# Reading a nanobody interface on an actinomycete YjbR protein

The target is a YjbR protein from Actinomycetes, and the sequence shown may be one domain of it. The binder is a nanobody, a single antibody domain that makes contact mainly through three loops. Everything here about structure and binding comes from computer prediction; nothing has been measured in a laboratory.

Target sequence: MGGADAEAFQRMVMDLPEVEEREHANWVSLKVRGKGFCYLAQDGQEVLLKATREEQEALVAENPAAYEVAYTSGRFGWVKVRLAEVPVDELEELVVEAWRLSAPKRLAVAYLAGRG

Starting nanobody sequence: QVQLQESGGGLVQAGGSLRLSCAASGRTSSLYIFGWFRQAPGKEREFVAAVYLPPGSTYNADSVKGRFTISRDNAKNTVSLQMNSLKPEDTAVYYCAATNSFVARLDRFNYWGQGTQVTVSS

Computed backbone of the complex, before any changes:
């Protein structure tokens, strides 16, 4: 029931292979091999998360308190996530998927095979 | 605390080009999206284009796709809108806008310029 927070979010992201975290004035960027897949807002309460267009629609329909359409670009639908409204285990699944969408195929396949 | 000032509007013949600029000043470090909106007489203000500071991508409304290009110059703290192949229906007041939200919706834009008139004659 309890939602996530910035600390839980950053911990789960930093557990992913080859994630590069950088602090900027207005956000924290999280990239894999130069591709951003998540951005943490300055106030630590919201995340911009990469998803497919289909997943973006599903998330917003399922839980509009937690998820909002940020924008769409190509086959991707970026989602604003209110961390406090998302269970930690659900957030982890979304973060791994966002990373997978950005990571090189070989890296993603190797990581996911090892997770079991 | 954030001020936006547009420039570059004017009169142009159909098929012509204009380049709009928007200078941002003040506490710009909290901004996530810059956008251009426009409003024709008697119509609602409508979205034209945006640049999303993370991740750096841009978006254009369908009505201007392929004709307008938004860009940002971080060093000069400016956002520009290159408008090509202009049509009479592009006639409107164009507004620069910015938001401290990740969400690119009209009701989320906190800061607005005064607007610059673009008139496209046939």
């Amino acid at each position: 029931m309890g939602g996530a927070d910035a600390e839980a979010f950053q911990r789960m992201v930093m557990d992913l292979p080859e994630v590069e975290e950088r602090e900027h004035a207005n956000w924290v960027s999280l990239k894999v091999r130069g591709k951003g897949f998540c951005y943490l807002a300055q106030d630590g309460q919201e995340v911009l998360l990469k998803a497919t267009r289909e997943e973006q629609e599903a998330l917003v329909a399922e839980n509009p308190a937690a998820y909002e359409v940020a924008y769409t670009s190509g086959r991707f639908g970026w989602v604003k996530v209110r961390l406090a409204e998302v269970p930690v285990d659900e957030l982890e699944e979304l973060v791994v998927e966002a990373w997978r969408l950005s990571a090189p195929k070989r890296l993603a396949v190797a990581y996911l095979a090892g997770r079991g | 605390q954030v001020q936006l000032q547009e420039s570059g509007g004017g009169l142009v013949q159909a098929g012509g080009s204009l380049r709009l600029s928007c200078a941002a000043s003040g506490r710009t470090s909290s901004l996530y999206i810059f956008g251009w909106f426009r409003q024709a007489p008697g119509k609602e203000r409508e979205f034209v284009a945006a640049v999303y500071l993370p991740p750096g991508s841009t978006y254009n409304a369908d009505s201007v796709k392929g004709r307008f290009t938004i860009s940002r110059d971080n060093a000069k703290n400016t956002v520009s809108l290159q408008m090509n192949s202009l049509k009479p229906e592009d006639t409107a007041v164009y507004y620069c806008a910015a938001t401290n939200s990740f969400v690119a919706r009209l009701d989320r834009f906190n800061y607005w310029g005064q607007g610059t008139q673009v008139t496209v004659s046939s």

Residues are counted straight along each chain, not by an antibody numbering scheme. The target site is mostly a strand surface. Trp27, Tyr39, Ala41, Val47, Leu48, Val69, Ala70 and Tyr71 make it largely greasy and aromatic, Glu46 and Glu68 add negative charge, and Lys80 adds positive charge. A loop with Ala25, Asn26 and Gln42 offers polar groups at one side. The starting nanobody is the first reference, and each design below is compared with the reference current at that point.

1. Thinking about phenylalanine in place of Tyr32, in the binder's first loop. Is it worth it? Probably not; binding is predicted to fall, and the starting nanobody remains the reference. In the reference, the Tyr32 side chain hydrogen-bonds to the backbone of the target's Asn26 and packs against Asn26 and Trp27. Phe32 has no clearly predicted placement. A likely factor is that phenylalanine keeps the bulky ring but lacks the hydroxyl needed for that hydrogen bond.

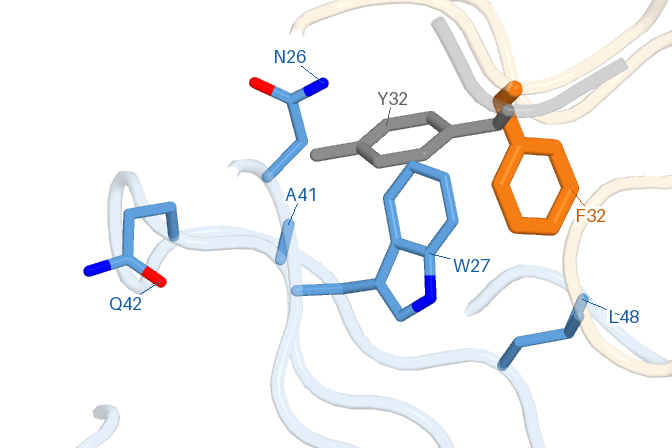
Phenylalanine (orange) in place of the binder's Tyr32 (gray), with target residues Asn26, Trp27, Ala41, Gln42 and Leu48 in blue. The close-ups each come from a single predicted structure, whose polar contacts are dashed; the description keeps to bonds found in a majority of the models.

2. Would you expect threonine in place of Ser29, histidine in place of Tyr59 and tyrosine in place of Arg108 to help this binder engage the target? No, engagement is predicted to be about the same, so the reference stays. Position 29, in the first loop, keeps its backbone hydrogen bond to the target's Asn26. Tyr59, near the second loop, only grazes Thr72, and His59 finds no lasting contact. In the third loop, Arg108 forms a salt bridge with Glu68 but lies near the like-charged Lys80. Tyr108 instead hydrogen-bonds to Glu68 and packs against it, which may roughly offset the lost charge pairing.

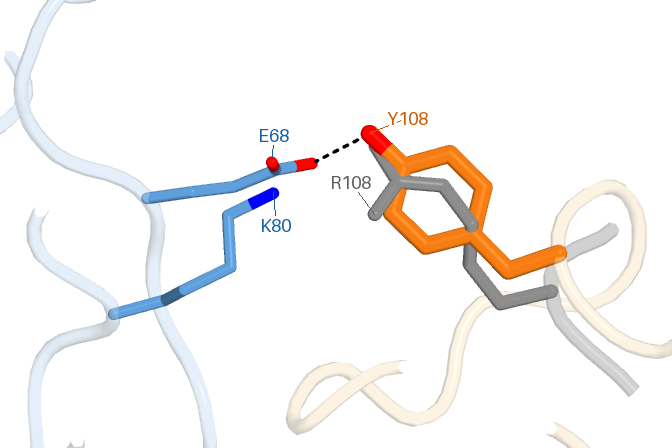
Tyrosine in place of the binder's Arg108, with target residues Glu68 and Lys80.

3. Does the design with phenylalanine in place of Ser30, isoleucine in place of Tyr52 and tyrosine in place of Leu53 retain, exceed or fall short of the reference's binding? It is predicted to fall short, and the reference is unchanged. Ser30 makes only slight contact with the target's Asn26. In the second loop, Tyr52 packs against Tyr71 and Leu53 against Trp27. None of the three new side chains is placed with confidence. Isoleucine takes away an aromatic ring facing Tyr71, a plausible part of the loss, but the three replacements cannot be separated.

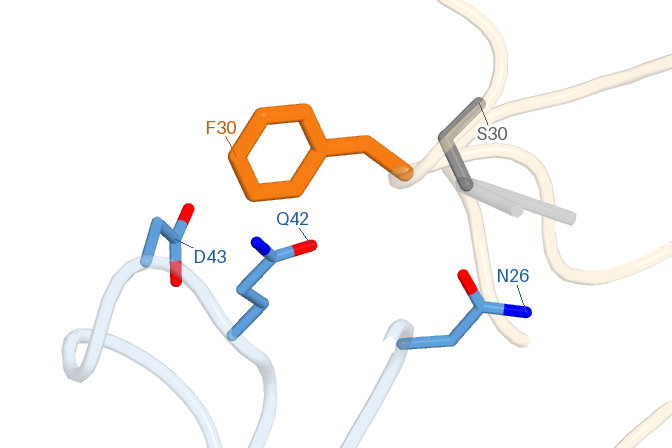
Phenylalanine in place of the binder's Ser30, with target residues Asn26, Gln42 and Asp43.

4. Thinking about asparagine in place of Ser57, methionine in place of Val103 and valine in place of Ala104. Worth it? Probably not; weaker binding is predicted, and the reference stands. Ser57, in the second loop, lies at the edge of the target's Tyr71 and Ser73. In the third loop, Val103 packs against Glu68 and Lys80, while Ala104 just meets Ala70. The model gives no dependable positions for the replacements. All three are larger than the residues they replace, so crowding is a reasonable suspicion, though no single one can be blamed.

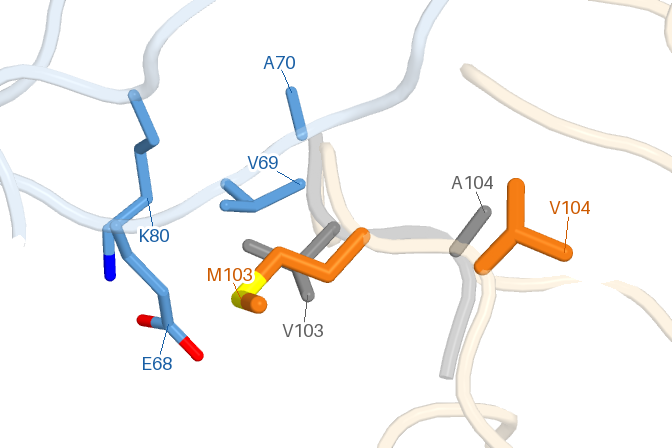
Methionine in place of Val103 and valine in place of Ala104 on the binder, laid onto the earlier design's pose, with target residues Glu68, Val69, Ala70 and Lys80.

5. Would you expect leucine in place of Pro55, tryptophan in place of Ser57 and isoleucine in place of Phe102 to help the binder engage? No, together they are predicted to hinder it, and the reference is kept. Pro55, in the second loop, packs against the target's Tyr39, Tyr71 and Trp78, and Ser57 lightly meets Tyr71 and Ser73. Phe102, in the third loop, covers Tyr39, Ala41, Val47, Leu48 and Lys80. The new contacts cannot be read reliably. Isoleucine is smaller than phenylalanine and has no ring, so it may cover that broad patch less well.

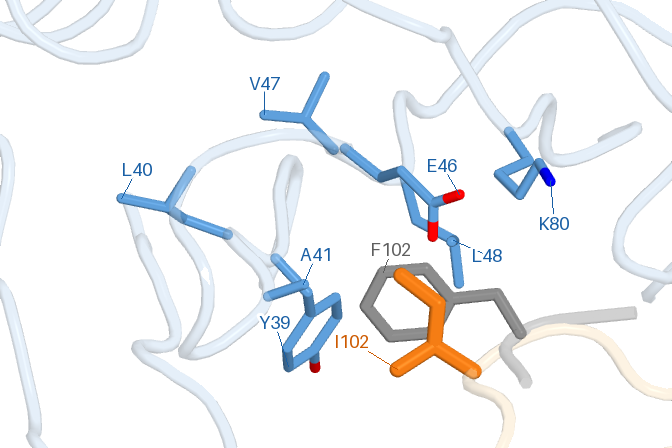
Isoleucine in place of the binder's Phe102, with target residues Tyr39, Leu40, Ala41, Glu46, Val47, Leu48 and Lys80.

6. Does the design with threonine in place of Ser29, leucine in place of Tyr32 and tyrosine in place of Arg108 retain, exceed or fall short of the reference's binding? It is predicted to exceed it by a large margin, and it becomes the new reference. Thr29 now lies close to the target's Ala25, Asn26 and Gln42, without the earlier backbone hydrogen bond. Leu32 gives up Tyr32's hydrogen bond and its packing on Trp27, but still packs against Asn26. Tyr108 hydrogen-bonds to Glu68 and packs against it. Elsewhere, the Tyr52 side chain gains a hydrogen bond to the backbone of Ala70 and packs there, Ser57 gains a hydrogen bond to Tyr71, and Pro55 loses Trp78. Leucine's smaller size may let the loops settle closer, but this design does not isolate its effect.

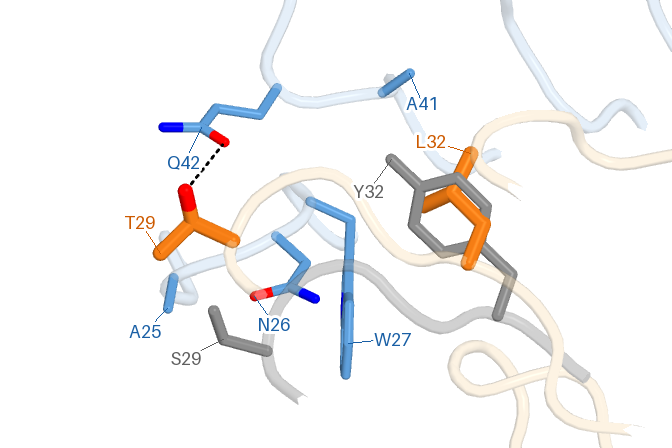
Leucine in place of Tyr32 and threonine in place of Ser29 on the binder, with target residues Ala25, Asn26, Trp27, Ala41 and Gln42.

7. Thinking about threonine in place of Ser30, isoleucine in place of Phe102 and asparagine in place of Arg105. Worth it? Probably not; a large drop in binding is predicted, and the reference holds. Ser30 only skims the target's Asn26. Phe102 covers the strand patch from Tyr39 to Lys80, and its backbone hydrogen-bonds to Glu46. Arg105, also in the third loop, forms a salt bridge with Glu68. The replacements have no trustworthy placement. Asparagine is uncharged and cannot form that salt bridge, which may contribute alongside the loss of the phenylalanine ring.

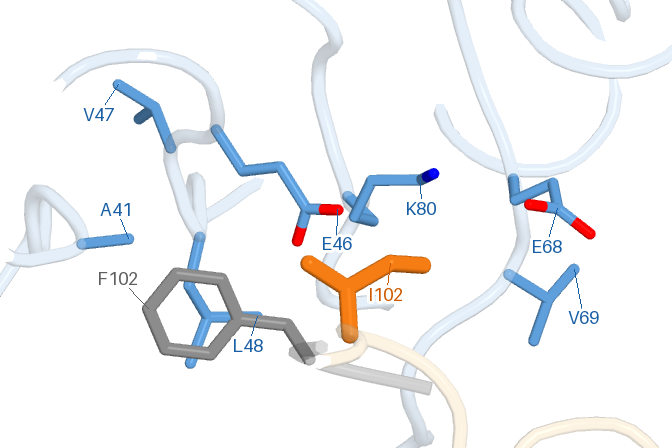
Isoleucine in place of the binder's Phe102, laid onto the earlier design's pose, with target residues Ala41, Glu46, Val47, Leu48, Glu68, Val69 and Lys80.

8. Would you expect phenylalanine in place of Leu32 to help this binder engage the target? No, it is predicted to hinder engagement greatly, and the reference keeps Leu32. Leu32 packs against the target's Asn26, whereas Phe32 packs against Trp27 and Leu48. Around it, Ser30 gains a backbone hydrogen bond to Asn26, but Leu31 loses its own, Tyr52 no longer packs on Ala70, and Leu53 no longer packs on Trp27. The larger ring probably displaces its neighbors. As the only replacement, it carries the whole predicted loss.

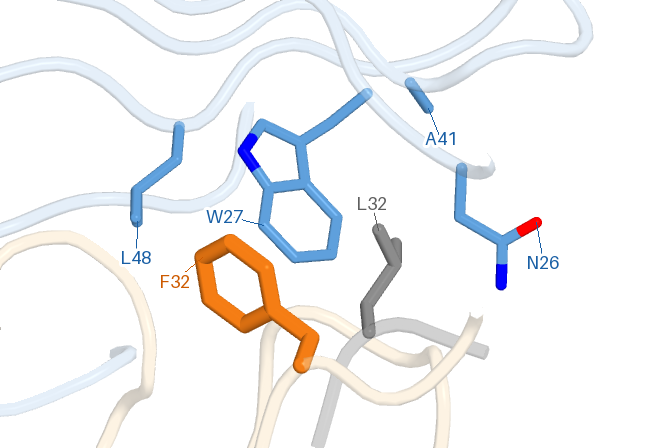
Phenylalanine in place of the binder's Leu32, with target residues Asn26, Trp27, Ala41 and Leu48.

9. Does the design with histidine in place of Thr29, isoleucine in place of Phe102 and methionine in place of Arg105 retain, exceed or fall short of the reference's binding? It is predicted to fall far short, so the reference is unchanged. Thr29 has only light contact with the target's Ala25, Asn26 and Gln42. Phe102 anchors the greasy patch and Glu46, and Arg105 pairs with Glu68. The model cannot place the new side chains with assurance. Methionine has no charge to offer Glu68, a likely contributor, but the shares of the three replacements remain unknown.

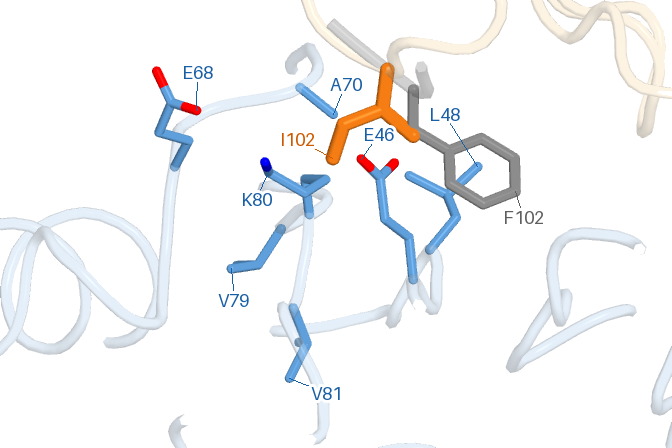
Isoleucine in place of the binder's Phe102, laid onto the earlier design's pose, with target residues Glu46, Leu48, Glu68, Ala70, Val79, Lys80 and Val81.

10. Thinking about tyrosine in place of Leu32, lysine in place of Arg105 and arginine in place of Tyr108. Worth it? Probably not; binding is predicted to fall steeply, and the reference stays. Leu32 packs on the target's Asn26, Arg105 forms a salt bridge with Glu68, and Tyr108 hydrogen-bonds to Glu68 and packs on it. The new arrangement is unclear. Lysine and arginine both carry positive charge, so lost charge is not an obvious cause. The bulkier tyrosine at position 32 is a possible one, but it is not tested alone here.

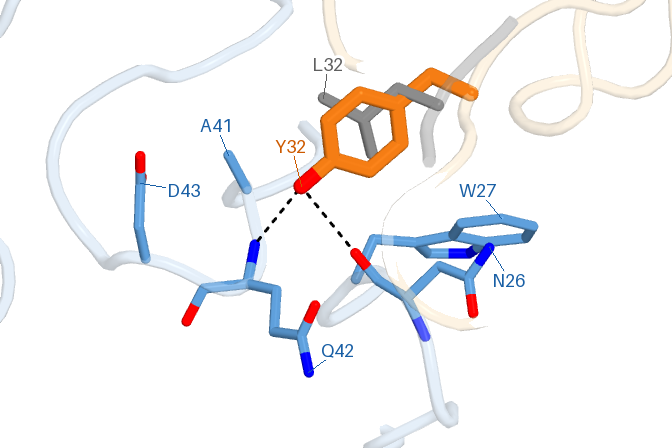
Tyrosine in place of the binder's Leu32, with target residues Asn26, Trp27, Ala41, Gln42 and Asp43.

11. Would you expect aspartate in place of Thr28, arginine in place of Thr29 and arginine in place of Tyr108 to help the binder engage? Yes, together they are predicted to help, and this design becomes the reference. In the first loop, position 28 keeps its backbone hydrogen bond to the target's Asn26. The Arg29 side chain hydrogen-bonds to the backbone of Ala25, where Thr29 had only light contact. Arg108 restores the salt bridge with Glu68, again near Lys80. Arginine's long, polar side chain plausibly suits both places, but the gain belongs to the set.

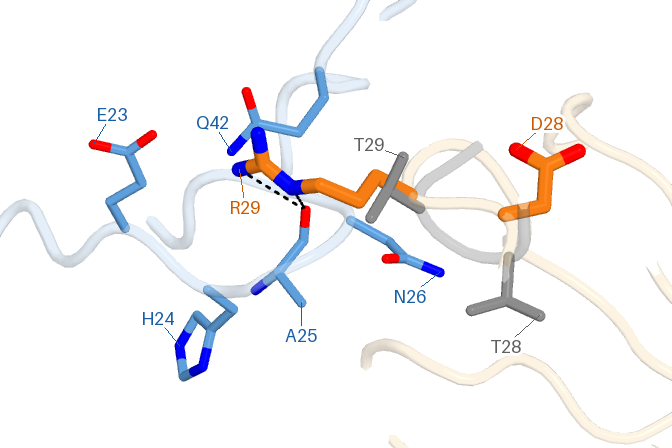
Arginine in place of Thr29 and aspartate in place of Thr28 on the binder, with target residues Glu23, His24, Ala25, Asn26 and Gln42.

12. Does the design with serine in place of Arg29, histidine in place of Arg105 and glutamine in place of Arg108 retain, exceed or fall short of the reference's binding? It is predicted to fall far short, and the reference is retained. Arg29 hydrogen-bonds to the target's Ala25 backbone, while Arg105 and Arg108 both form salt bridges with Glu68. No firm contacts can be assigned to the replacements. The set weakens the positive charge facing Glu68, which probably matters, though the individual contributions stay hidden.

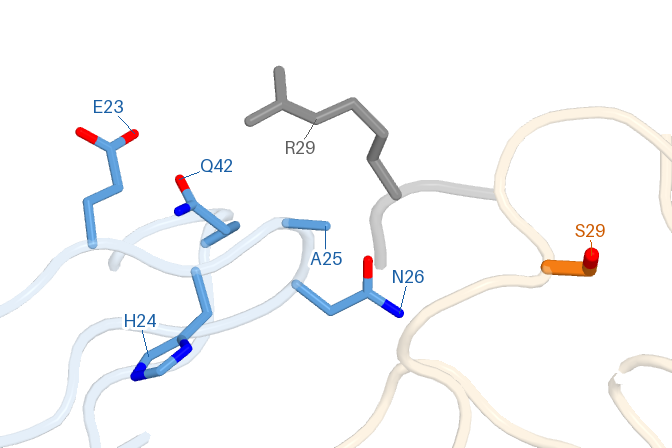
Serine in place of the binder's Arg29, laid onto the earlier design's pose, with target residues Glu23, His24, Ala25, Asn26 and Gln42.

13. Thinking about glutamate in place of Pro55, tyrosine in place of Ser101 and asparagine in place of Arg108. Worth it? Probably not; much weaker binding is predicted, and the reference remains. Pro55 packs against the target's Tyr39 and Tyr71, Ser101 in the third loop sits beside Glu46, and Arg108 pairs with Glu68. The replacements are not confidently positioned. Glutamate puts a charge where a greasy side chain met two aromatic ones, a probable mismatch, but asparagine also removes the charge at position 108.

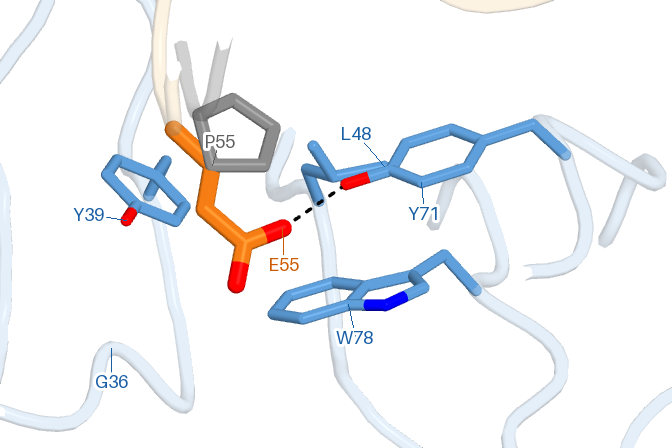
Glutamate in place of the binder's Pro55, with target residues Gly36, Tyr39, Leu48, Tyr71 and Trp78.

14. Would you expect histidine in place of Tyr59 to help this binder engage the target? Yes, it is predicted to help, and the design with His59 becomes the reference. Both the old tyrosine and the new histidine pack against the target's Tyr71, so the listed contacts do not explain the gain. Histidine is smaller and still aromatic, which at least fits the retained packing. Since nothing else changes, the predicted improvement belongs to this replacement in this setting.

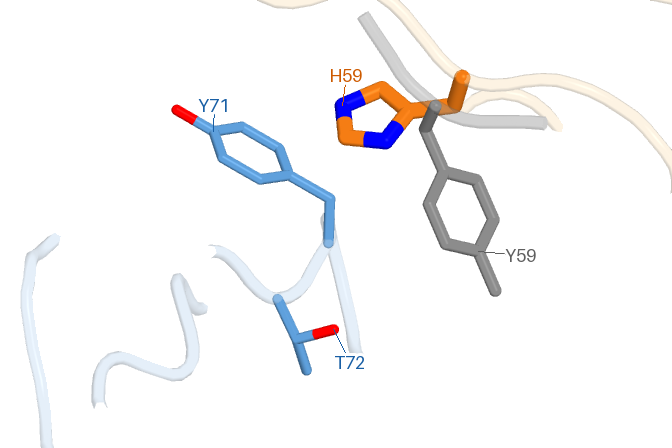
Histidine in place of the binder's Tyr59, with target residues Tyr71 and Thr72.

15. Does the design with histidine in place of Tyr52, phenylalanine in place of Leu53 and methionine in place of Phe102 retain, exceed or fall short of the reference's binding? It is predicted to fall far short, and the reference stands. The Tyr52 side chain hydrogen-bonds to the target's Ala70 backbone and packs on Ala70 and Tyr71. Leu53 packs on Trp27, and Phe102 covers the central patch. The new contacts are not resolved. Methionine is greasy but has no aromatic ring, so it may be a poor substitute for Phe102; the other two replacements may also contribute.

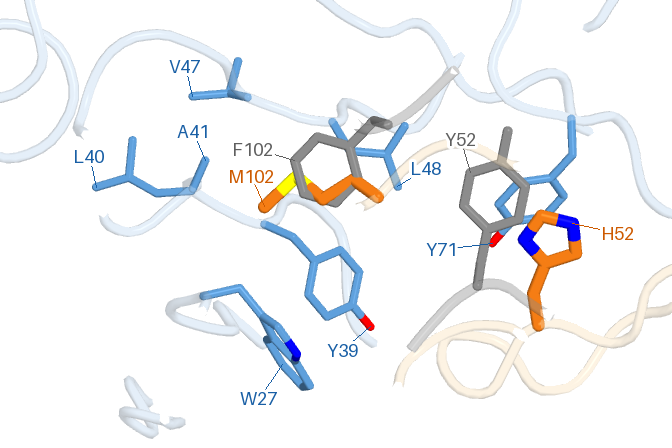
Methionine in place of Phe102 and histidine in place of Tyr52 on the binder, with target residues Trp27, Tyr39, Leu40, Ala41, Val47, Leu48 and Tyr71.

16. Thinking about valine in place of Leu31, lysine in place of Val103 and glutamine in place of Arg108. Worth it? Probably not; a large loss of binding is predicted, and the reference is kept. Leu31 makes a backbone hydrogen bond to the target's Asn26, Val103 packs on Glu68 and Lys80, and Arg108 forms a salt bridge with Glu68. The changed side chains have no settled position. Lysine brings a positive charge close to Lys80, a likely source of repulsion, but its effect is not separated from the others.

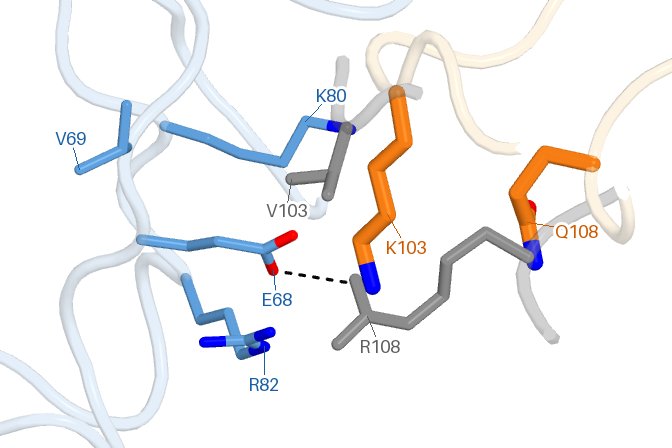
Lysine in place of Val103 and glutamine in place of Arg108 on the binder, with target residues Glu68, Val69, Lys80 and Arg82.

17. Would you expect threonine in place of Asp28 to help the binder engage? No, it is predicted to hinder engagement greatly, and the reference keeps Asp28. Asp28 has only marginal contact with the target's Asn26, while Thr28 gains a backbone hydrogen bond there. Leu32, however, loses its packing on Trp27. That loss may contribute, but the contacts do not clearly account for so large a drop.

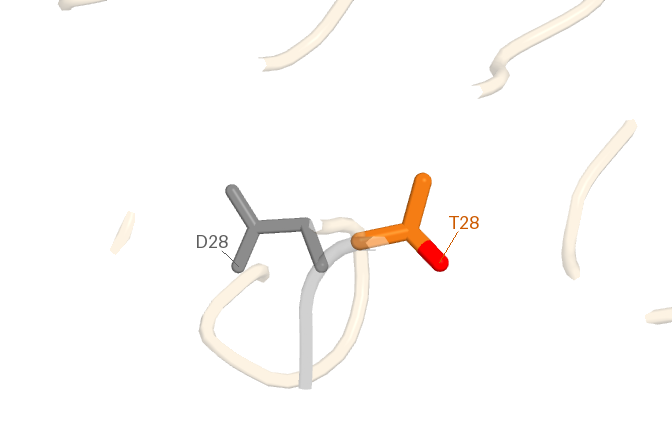
Threonine in place of the binder's Asp28, with no target residue close enough to be drawn.

The best design overall is therefore the reference set by histidine at position 59. It differs from the starting nanobody by Asp28, Arg29, Leu32 and His59, and is predicted to bind far better.

Final nanobody sequence: QVQLQESGGGLVQAGGSLRLSCAASGRDRSLLIFGWFRQAPGKEREFVAAVYLPPGSTHNADSVKGRFTISRDNAKNTVSLQMNSLKPEDTAVYYCAATNSFVARLDRFNYWGQGTQVTVSS

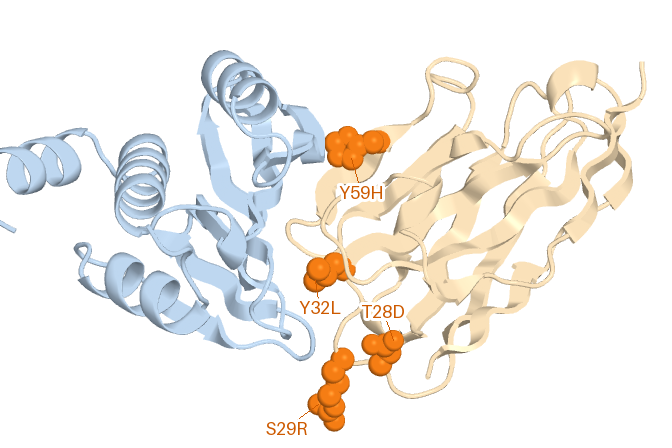
The whole final complex, with the target in pale blue, the binder in pale orange and the side chains that differ from the start as orange spheres.

What does this target want from a binder? The predictions favor a greasy, aromatic center with well-placed charge at its edge. Phe102 covers the patch from Tyr39 to Lys80; isoleucine and methionine there appear only in designs predicted to be worse, always with other changes. Around it, Tyr52, Leu53 and Pro55 meet Trp27, Tyr39, Ala70 and Tyr71, and no design replacing them is predicted to gain.

At position 32, the clearest advice is to avoid phenylalanine: it loses to tyrosine in the starting design and to leucine in a later one, each time as the only change. Leucine is present in every design predicted to beat the start. Single replacements also favor histidine over tyrosine at position 59 and aspartate over threonine at position 28, though the contacts explain neither well.

Facing Glu68, the predictions favor arginine at position 108, with tyrosine a workable alternative in some settings; glutamine and asparagine appear only in losing sets. Keeping Arg105 also looks prudent, although its salt bridge is not among the final model's listed contacts. Val103 is best left small and uncharged beside Lys80, and Arg29 is a reasonable choice near Ala25. Where replacements were made together, these remain leanings rather than proven rules.